# Editing a minibinder against a SAM-dependent methyltransferase

The site on this SAM-dependent methyltransferase posed a mixed chemical problem: a strand edge offering backbone hydrogen bonds ran beside an alanine-rich helix and hydrophobic side chains, with charged residues around the rim. An 85-residue minibinder had to accommodate all of these at once.

Target sequence: MRRDRVNARLRAVAAAIPEDAGSVADVGAGDGQLARHLSASGRRVVASERLPGPFQRLRESSPSLDCRLGDGLSVLRPAEVECVVMAGMGGCTIAGVLRASLAASPGLVSALRCLVLQPQQSAGELVEWLRAAGFRYLASAEASDRGRSYTVLVVQPPA

Starting binder: MKYRITIYLYDEDDDLKPARVVGRKTLKNVTLEEAKKIARKMLKESLENDKDEDKDIVGYFLIYPDGEKRFPIYIEFLKRKKKKR

Co-folded model of the target and the binder:
């Protein structure tokens, strides 16, 4: 499988990002497939990974991207990007990252235009947590590919 | 309900290029499930009629609810394999 391919799941995530969002952070970018796709569409992209091994692979596969090593949203300054994407993680992991970011740097989260979230599992738990934490829903999409379904959520941070 | 459908195609082997829009339609007085069936039929026809016979083509449709301009509520993908020579 080619490293530059963007599968249907990641294309569904990209389709949910506002077209006029000129800057995006792909948090937990893996080997950079989505981040490179978003950059190719003309956006300014930050791609991050939490652990050194995955980060090295990200940097090697994506030498032209702004790649950062760090936990969750800690790699960003407030208002540095319009939107944050977290795709391909468990729903509880996504909720954990956001909870930690709200506790440590609430201004960072509140400055985001939106977040695009694609939980691989535990989507119900993520939805419940987002609602309880005061996130507002802009969209909730079902994406389907070869009989597999994915949930893509677009939310705004708490007011 | 009113739904808007947009149909996109792209070459699976060159998927960094933007997908191209090959169809749009607005549906009135349908359910979401009816809109999905109509969109799926439109997508299948677009894939079958695409003239790039030497490539695997992926298509997808987006369905937007009434009043929503930027965020779809449903996305579905379908692949057409390259045609045998």
């Amino acid at each position: 499988m080619r490293r530059d391919r963007v599968n249907a799941r990641l294309r569904a995530v990209a389709a949910a990002i506002p077209e006029d969002a000129g800057s995006v952070a792909d948090v937990g970018a893996g080997d950079g497939q989505l981040a490179r796709h978003l950059s190719a569409s003309g956006r300014r992209v930050v791609a991050s990974e939490r652990l050194p091994g995955p980060f090295q692979r990200l940097r090697e596969s994506s030498p032209s991207l702004d790649c950062r090593l760090g936990d969750g949203l800690s790699v960003l300054r407030p208002a540095e990007v319009e939107c944050v994407v977290m795709a391909g993680m468990g729903g509880c992991t996504i909720a954990g990252v956001l909870r930690a970011s709200l506790a440590a740097s609430p201004g960072l989260v509140s400055a985001l235009r939106c977040l695009v979230l694609q939980p691989q599992q535990s989507a119900g738990e993520l939805v419940e947590w987002l609602r309880a934490a005061g996130f507002r829903y802009l969209a909730s999409a079902e994406a389907s590919d070869r009989g597999r379904s994915y949930t893509v959520l677009v939310v705004q941070p708490p007011a | 309900m009113k739904y808007r459908i947009t149909i996109y195609l792209y070459d699976e082997d060159d998927d960094l290029k933007p997908a191209r829009v090959v169809g749009r339609k607005t549906l009135k007085n349908v359910t979401l499930e009816e809109a999905k069936k109509i969109a799926r039929k439109m997508l299948k026809e677009s894939l079958e009629n695409d003239k790039d016979e030497d490539k695997d083509i992926v298509g997808y449709f987006l369905i937007y609810p009434d009043g929503e301009k930027r965020f779809p509520i449903y996305i579905e993908f379908l692949k057409r394999k390259k045609k045998k020579r």

All structures and binding effects were computed, not measured. In the starting model, binder residues 73–77 paired with the target's strand at Glu142 and Ser144, while a loop around binder residues 12–15 met the target's N-terminal region. Each mutant was compared with its parent, the best design up to that point.

## Tyr10Phe

Binder Tyr10, on the first strand, packed against target Arg11. The Tyr10Phe mutant was predicted to bind more weakly than the parent and was discarded. It could not be placed reliably on the target. The hydroxyl may have suited this polar neighborhood, although the parent showed no hydrogen bond from it to the target.

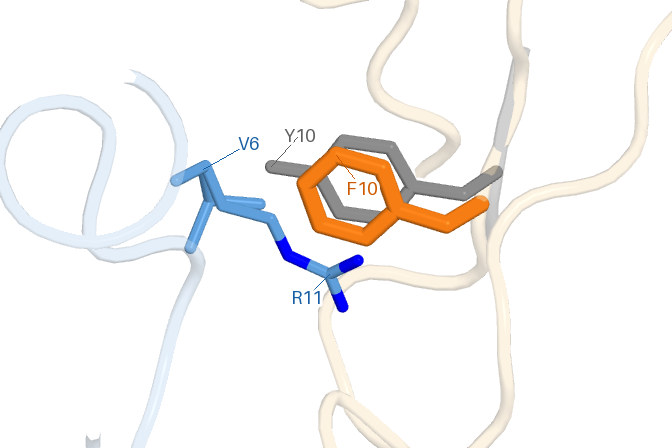
Tyr10Phe near target Val6 and Arg11, with the old side chain gray, the new one orange and target residues blue. Here and below, any dashes link polar atoms that lie close in one sampled model; the text follows the consensus of the predictions, so the two can differ.

## Tyr10His, Lys36Arg and Glu76Asp

Binder Tyr10 lay against target Arg11, helical Lys36 grazed target Glu142, and Glu76 rested on target Ser144. With these edits, the binder was expected to bind worse, and the parent was kept. No dependable pose emerged, so the loss could not be traced to one edit.

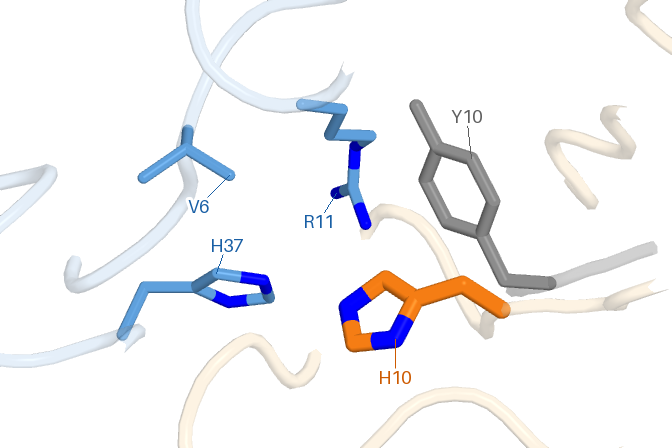
Tyr10His with target Val6, Arg11 and His37.

## Arg70His

Binder Arg70 sat in a loop, close to the like charge of target Arg113. Carrying Arg70His, the binder was greatly improved in predicted binding and became the parent. His70 packed against target Pro18. A shorter, mostly neutral ring probably relieved the repulsion while offering the proline a flat surface.

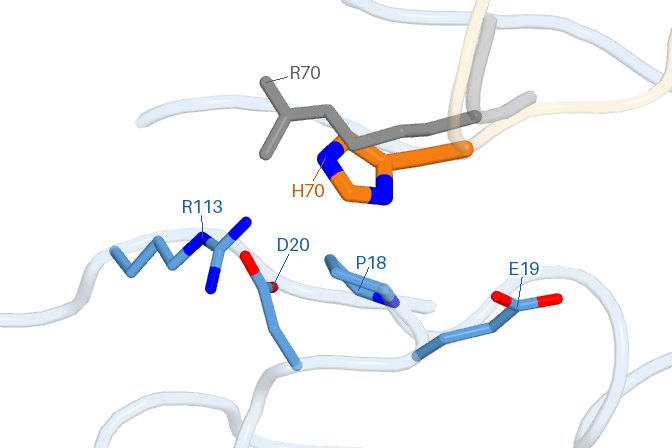
Arg70His with target Pro18, Glu19, Asp20 and Arg113.

## Asp14Trp

Binder Asp14, a loop residue, made no lasting contact with the target. Predicted binding of Asp14Trp was weaker than that of the parent, which was retained. The tryptophan also found no steady partner, although binder Leu16 now touched target Asp4. The contacts did not explain the loss.

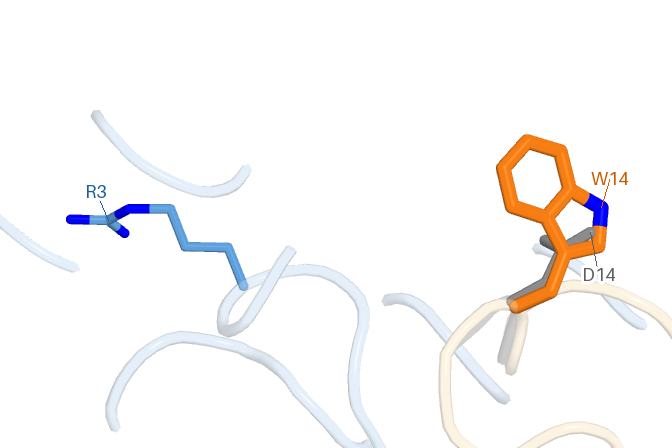
Asp14Trp near target Arg3.

## Phe71Gly

Binder Phe71 reached from a loop into a patch formed by target Pro18, Leu138, Ala139 and Val154. With Phe71Gly, the binder was expected to bind far worse, and the edit was dropped. The complex could no longer be modelled with confidence. Removing the ring presumably uncovered the hydrophobic patch, and glycine may also have loosened the loop.

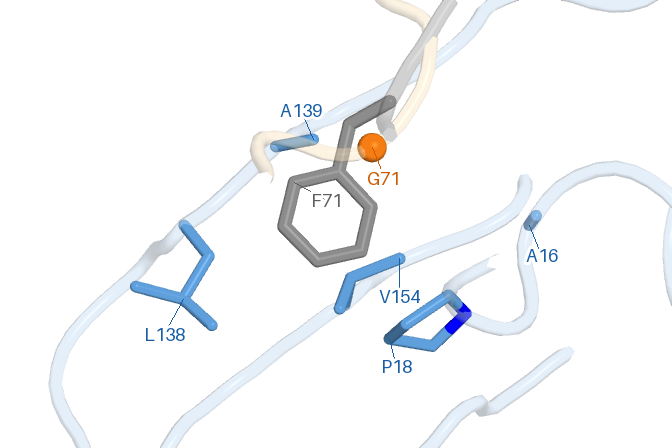
Phe71Gly with target Ala16, Pro18, Leu138, Ala139 and Val154.

## Glu12Asp, Leu62Ala and Phe77Tyr

Binder Glu12 formed a salt bridge with target Arg5, and Leu62, on the third strand, touched target Ala15. Binder Phe77 packed against target Ala8, Arg11 and Asp145, with its backbone bonded to Ser144. Carrying these edits, the binder was severely impaired in predicted binding and was rejected. Its position was uncertain. Lost packing at 62 or a poorly accommodated hydroxyl at 77 were plausible causes, but neither was isolated.

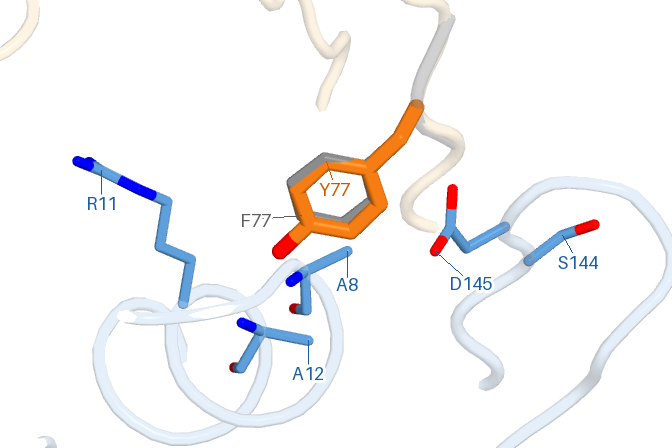
Phe77Tyr, overlaid on the parent's pose, with target Ala8, Arg11, Ala12, Ser144 and Asp145.

## Tyr10Asp, Asp14Gln and Pro72Ile

Binder Tyr10 contacted target Arg11, Asp14 had no steady partner, and the loop residue Pro72 brushed target Ala15, Ala16 and Ala141. This mutant's predicted binding was much weaker than the parent's, and it was set aside. It yielded no trustworthy pose. Replacing the proline may have relaxed the approach to the pairing strand, but the other edits could equally have been responsible.

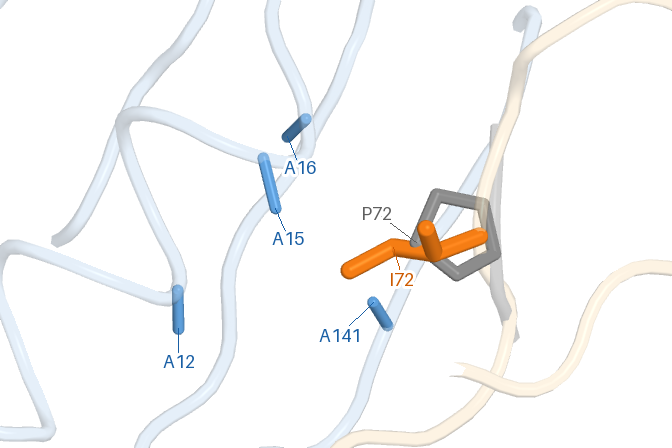
Pro72Ile with target Ala12, Ala15, Ala16 and Ala141.

## Phe71Tyr and Lys79Tyr

Binder Phe71 covered the patch around target Leu138, whereas Lys79, farther along the pairing strand, had no stable contact. With both edits, the binder was expected to bind far better, and it replaced the parent. Tyr71 kept the same packing partners. Tyr79 packed against and hydrogen-bonded to target Asp145 and Arg146, and binder Tyr10 gained a hydrogen bond to target Arg11. The new contacts suggested that position 79 contributed, although the edits were not tested separately.

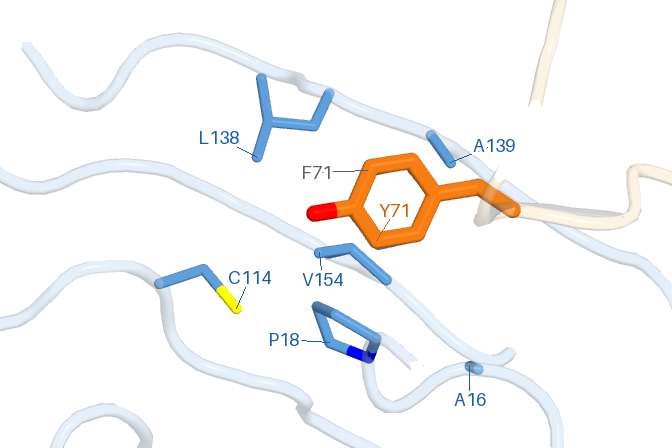
Phe71Tyr with target Ala16, Pro18, Cys114, Leu138, Ala139 and Val154.

## Tyr60Phe

Binder Tyr60, on the third strand, only skimmed target Arg11. Carrying Tyr60Phe, the binder was essentially unchanged in predicted binding, and the parent stayed. Phe60 made the same marginal contact, suggesting that the hydroxyl mattered little here.

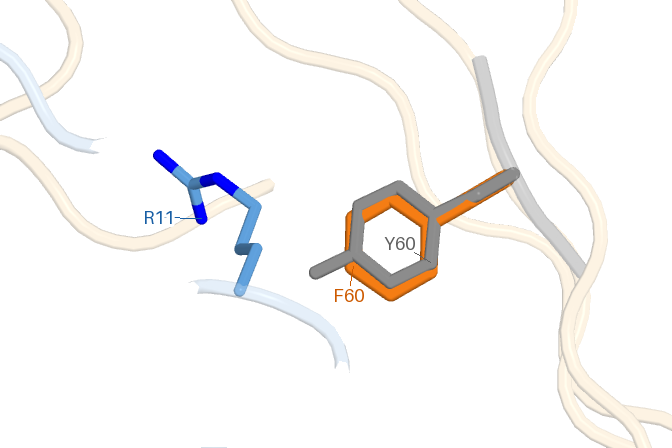
Tyr60Phe beside target Arg11.

## Tyr8Lys, Lys17Glu and Tyr79Asp

Neither binder Tyr8, on the first strand, nor the loop residue Lys17 touched the target steadily, while Tyr79 engaged target Asp145 and Arg146. This mutant's predicted binding was stronger than the parent's, and all its edits were carried forward.

Asp79 formed salt bridges with target Arg5 and Arg146, while Lys8 remained without a partner. Binder backbone hydrogen bonds appeared from Glu17 to target Arg11, from Glu12 to Asn7, and from Asp14 to both. Binder Tyr10 lost its hydrogen bond to Arg11, and Asp15 lost contacts with target Arg5 and Val6. Added negative charge probably suited this arginine-rich region, but no single edit could be credited.

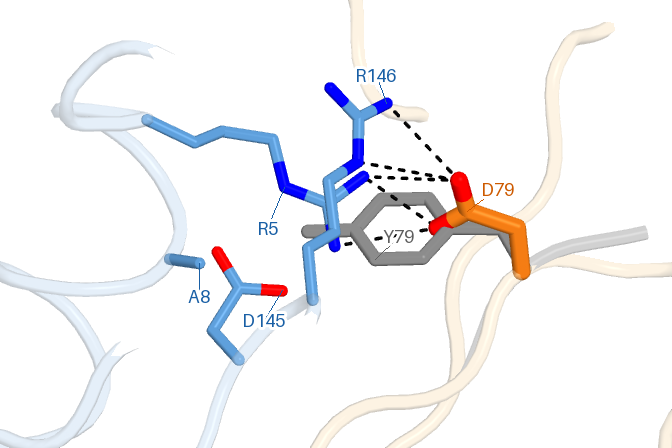
Tyr79Asp with target Arg5, Ala8, Asp145 and Arg146.

## Asp15Tyr, Tyr71His and Phe77Leu

Binder Asp15 touched target Gln33, Tyr71 occupied the hydrophobic patch, and Phe77 lay against target Ala8, Arg11, Ala12 and Asp145. With these edits, the binder was expected to bind far worse, so none was kept. No reliable complex was obtained. Shrinking both aromatic side chains, and making one more polar, may have weakened the packing, though Tyr15 could also have contributed.

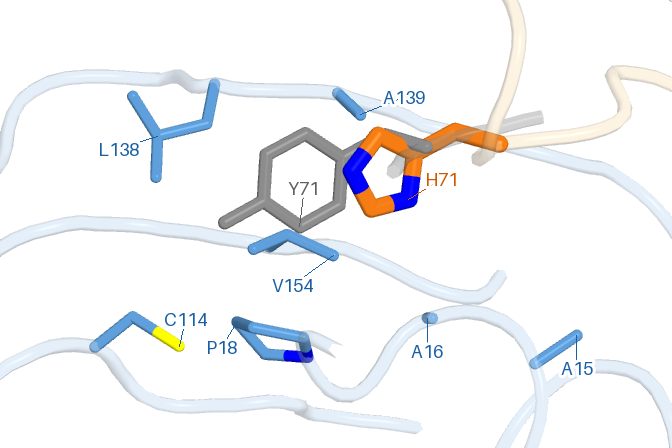
Tyr71His with target Ala15, Ala16, Pro18, Cys114, Leu138, Ala139 and Val154.

## Glu12Asp

Binder Glu12 packed against target Arg5 and made a backbone hydrogen bond to Asn7. Carrying Glu12Asp alone, the binder was about unchanged in predicted binding, and the parent was retained. Asp12 formed a salt bridge with Arg5. Binder Leu16 moved from target Arg36 to Asn7, Leu10 and Arg11, while binder Asp14 lost its bond to Arg11 and Asp15 left Gln33. The gains and losses apparently offset one another.

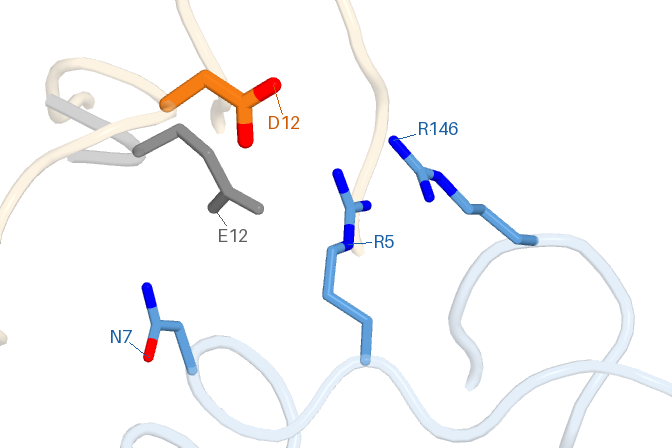
Glu12Asp with target Arg5, Asn7 and Arg146.

## Ala19Asp and Phe77Leu

Binder Ala19, in a loop, grazed target Arg11, and Phe77 spanned target Ala8, Arg11, Ala12 and Asp145. Predicted binding of this mutant was far weaker than the parent's, and it was discarded. Asp19 gained a salt bridge with Arg11. Leu77 kept the backbone bond to target Ser144 but packed only against Ala8, and binder Asp14 lost its bonds to target Asn7 and Arg11. Leucine may have been too small to replace the ring, or Asp19 may have disturbed the loop.

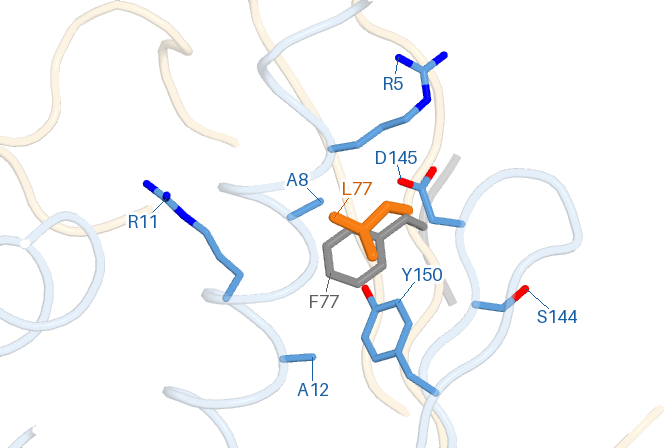
Phe77Leu with target Arg5, Ala8, Arg11, Ala12, Ser144, Asp145 and Tyr150.

## Glu12Ala, Leu16Ala and Pro18Asp

In the binder's loop, Glu12 contacted target Arg5 and Asn7, Leu16 packed against target Arg36 and Ala40, and Pro18 rested on target Ser41. With these edits, the binder was expected to bind worse, and the parent stood. Ala12 and Asp18 made only glancing contacts, and Ala16 kept just its backbone bond to target His37. Binder Asp79 lost its salt bridge to Arg5 and approached the like charge of target Asp4. Reduced loop packing was a likely contributor.

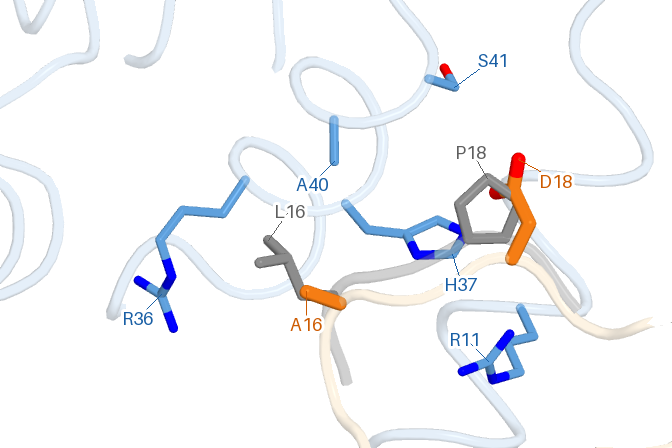
Leu16Ala and Pro18Asp with target Arg11, Arg36, His37, Ala40 and Ser41.

## Leu16Ile and Val58Met

Binder Leu16 lay against target Arg36 and Ala40, and Val58, on the third strand, touched target Arg5. Carrying these edits, the binder was comparable to the parent in predicted binding and did not replace it. Ile16 kept Arg36 and the backbone bond to target His37, while Met58 packed against target Arg146. Binder Asp79 again lost its salt bridge to Arg5, suggesting that this bridge was not essential.

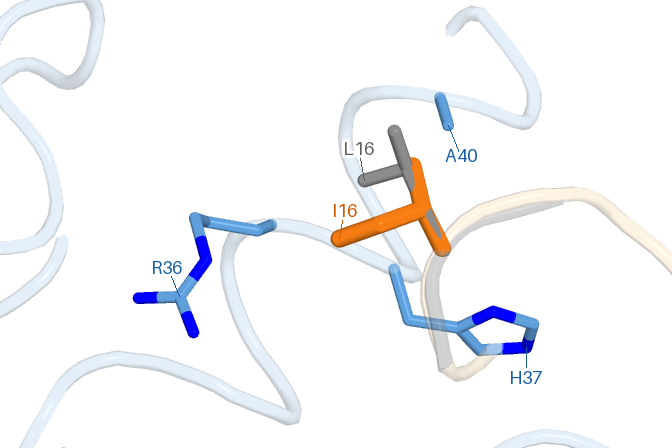
Leu16Ile with target Arg36, His37 and Ala40.

## What the predictions favored

The best design overall differed from the start by Tyr8Lys, Lys17Glu, Arg70His, Phe71Tyr and Lys79Asp. It was predicted to bind far better than the start, with a confidently modelled interface.

Final binder: MKYRITIKLYDEDDDLEPARVVGRKTLKNVTLEEAKKIARKMLKESLENDKDEDKDIVGYFLIYPDGEKHYPIYIEFLDRKKKKR

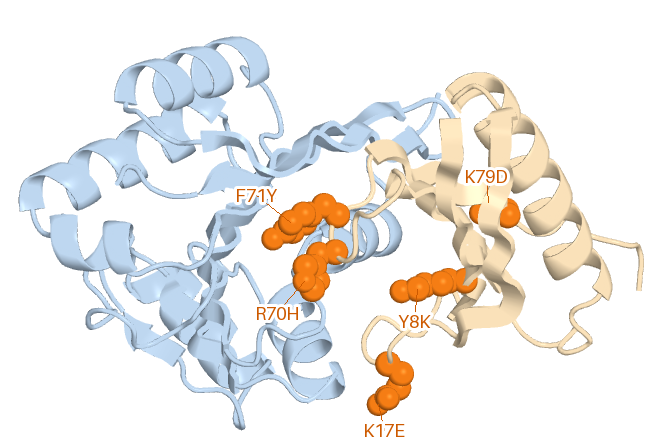
The final complex, with the target pale blue, the binder pale orange and side chains that differ from the start as orange spheres.

The predictions favored a binder strand paired with target Glu142 and Ser144 through the backbones of Ile73, Ile75 and Phe77, with Ile75 packing against target Ala12 and Ala143. Large rings flanked this pairing: phenylalanine or tyrosine at binder position 71 over the hydrophobic patch, and phenylalanine at 77 against the helix. Histidine was preferred to arginine at 70, near target Arg113.

On the arginine-rich side, the best model had tyrosine at binder position 10, acidic residues at 12, 14, 17 and 79, and a bulky aliphatic residue at 16, though much of this evidence came from combined edits. The predictions argued against positive charge beside Arg113, removing the ring at 71, phenylalanine at 10 and tryptophan at 14. Less conclusively, they disfavored replacing Phe77 or trimming the loop's packing side chains, and a new salt bridge did not guarantee better predicted binding.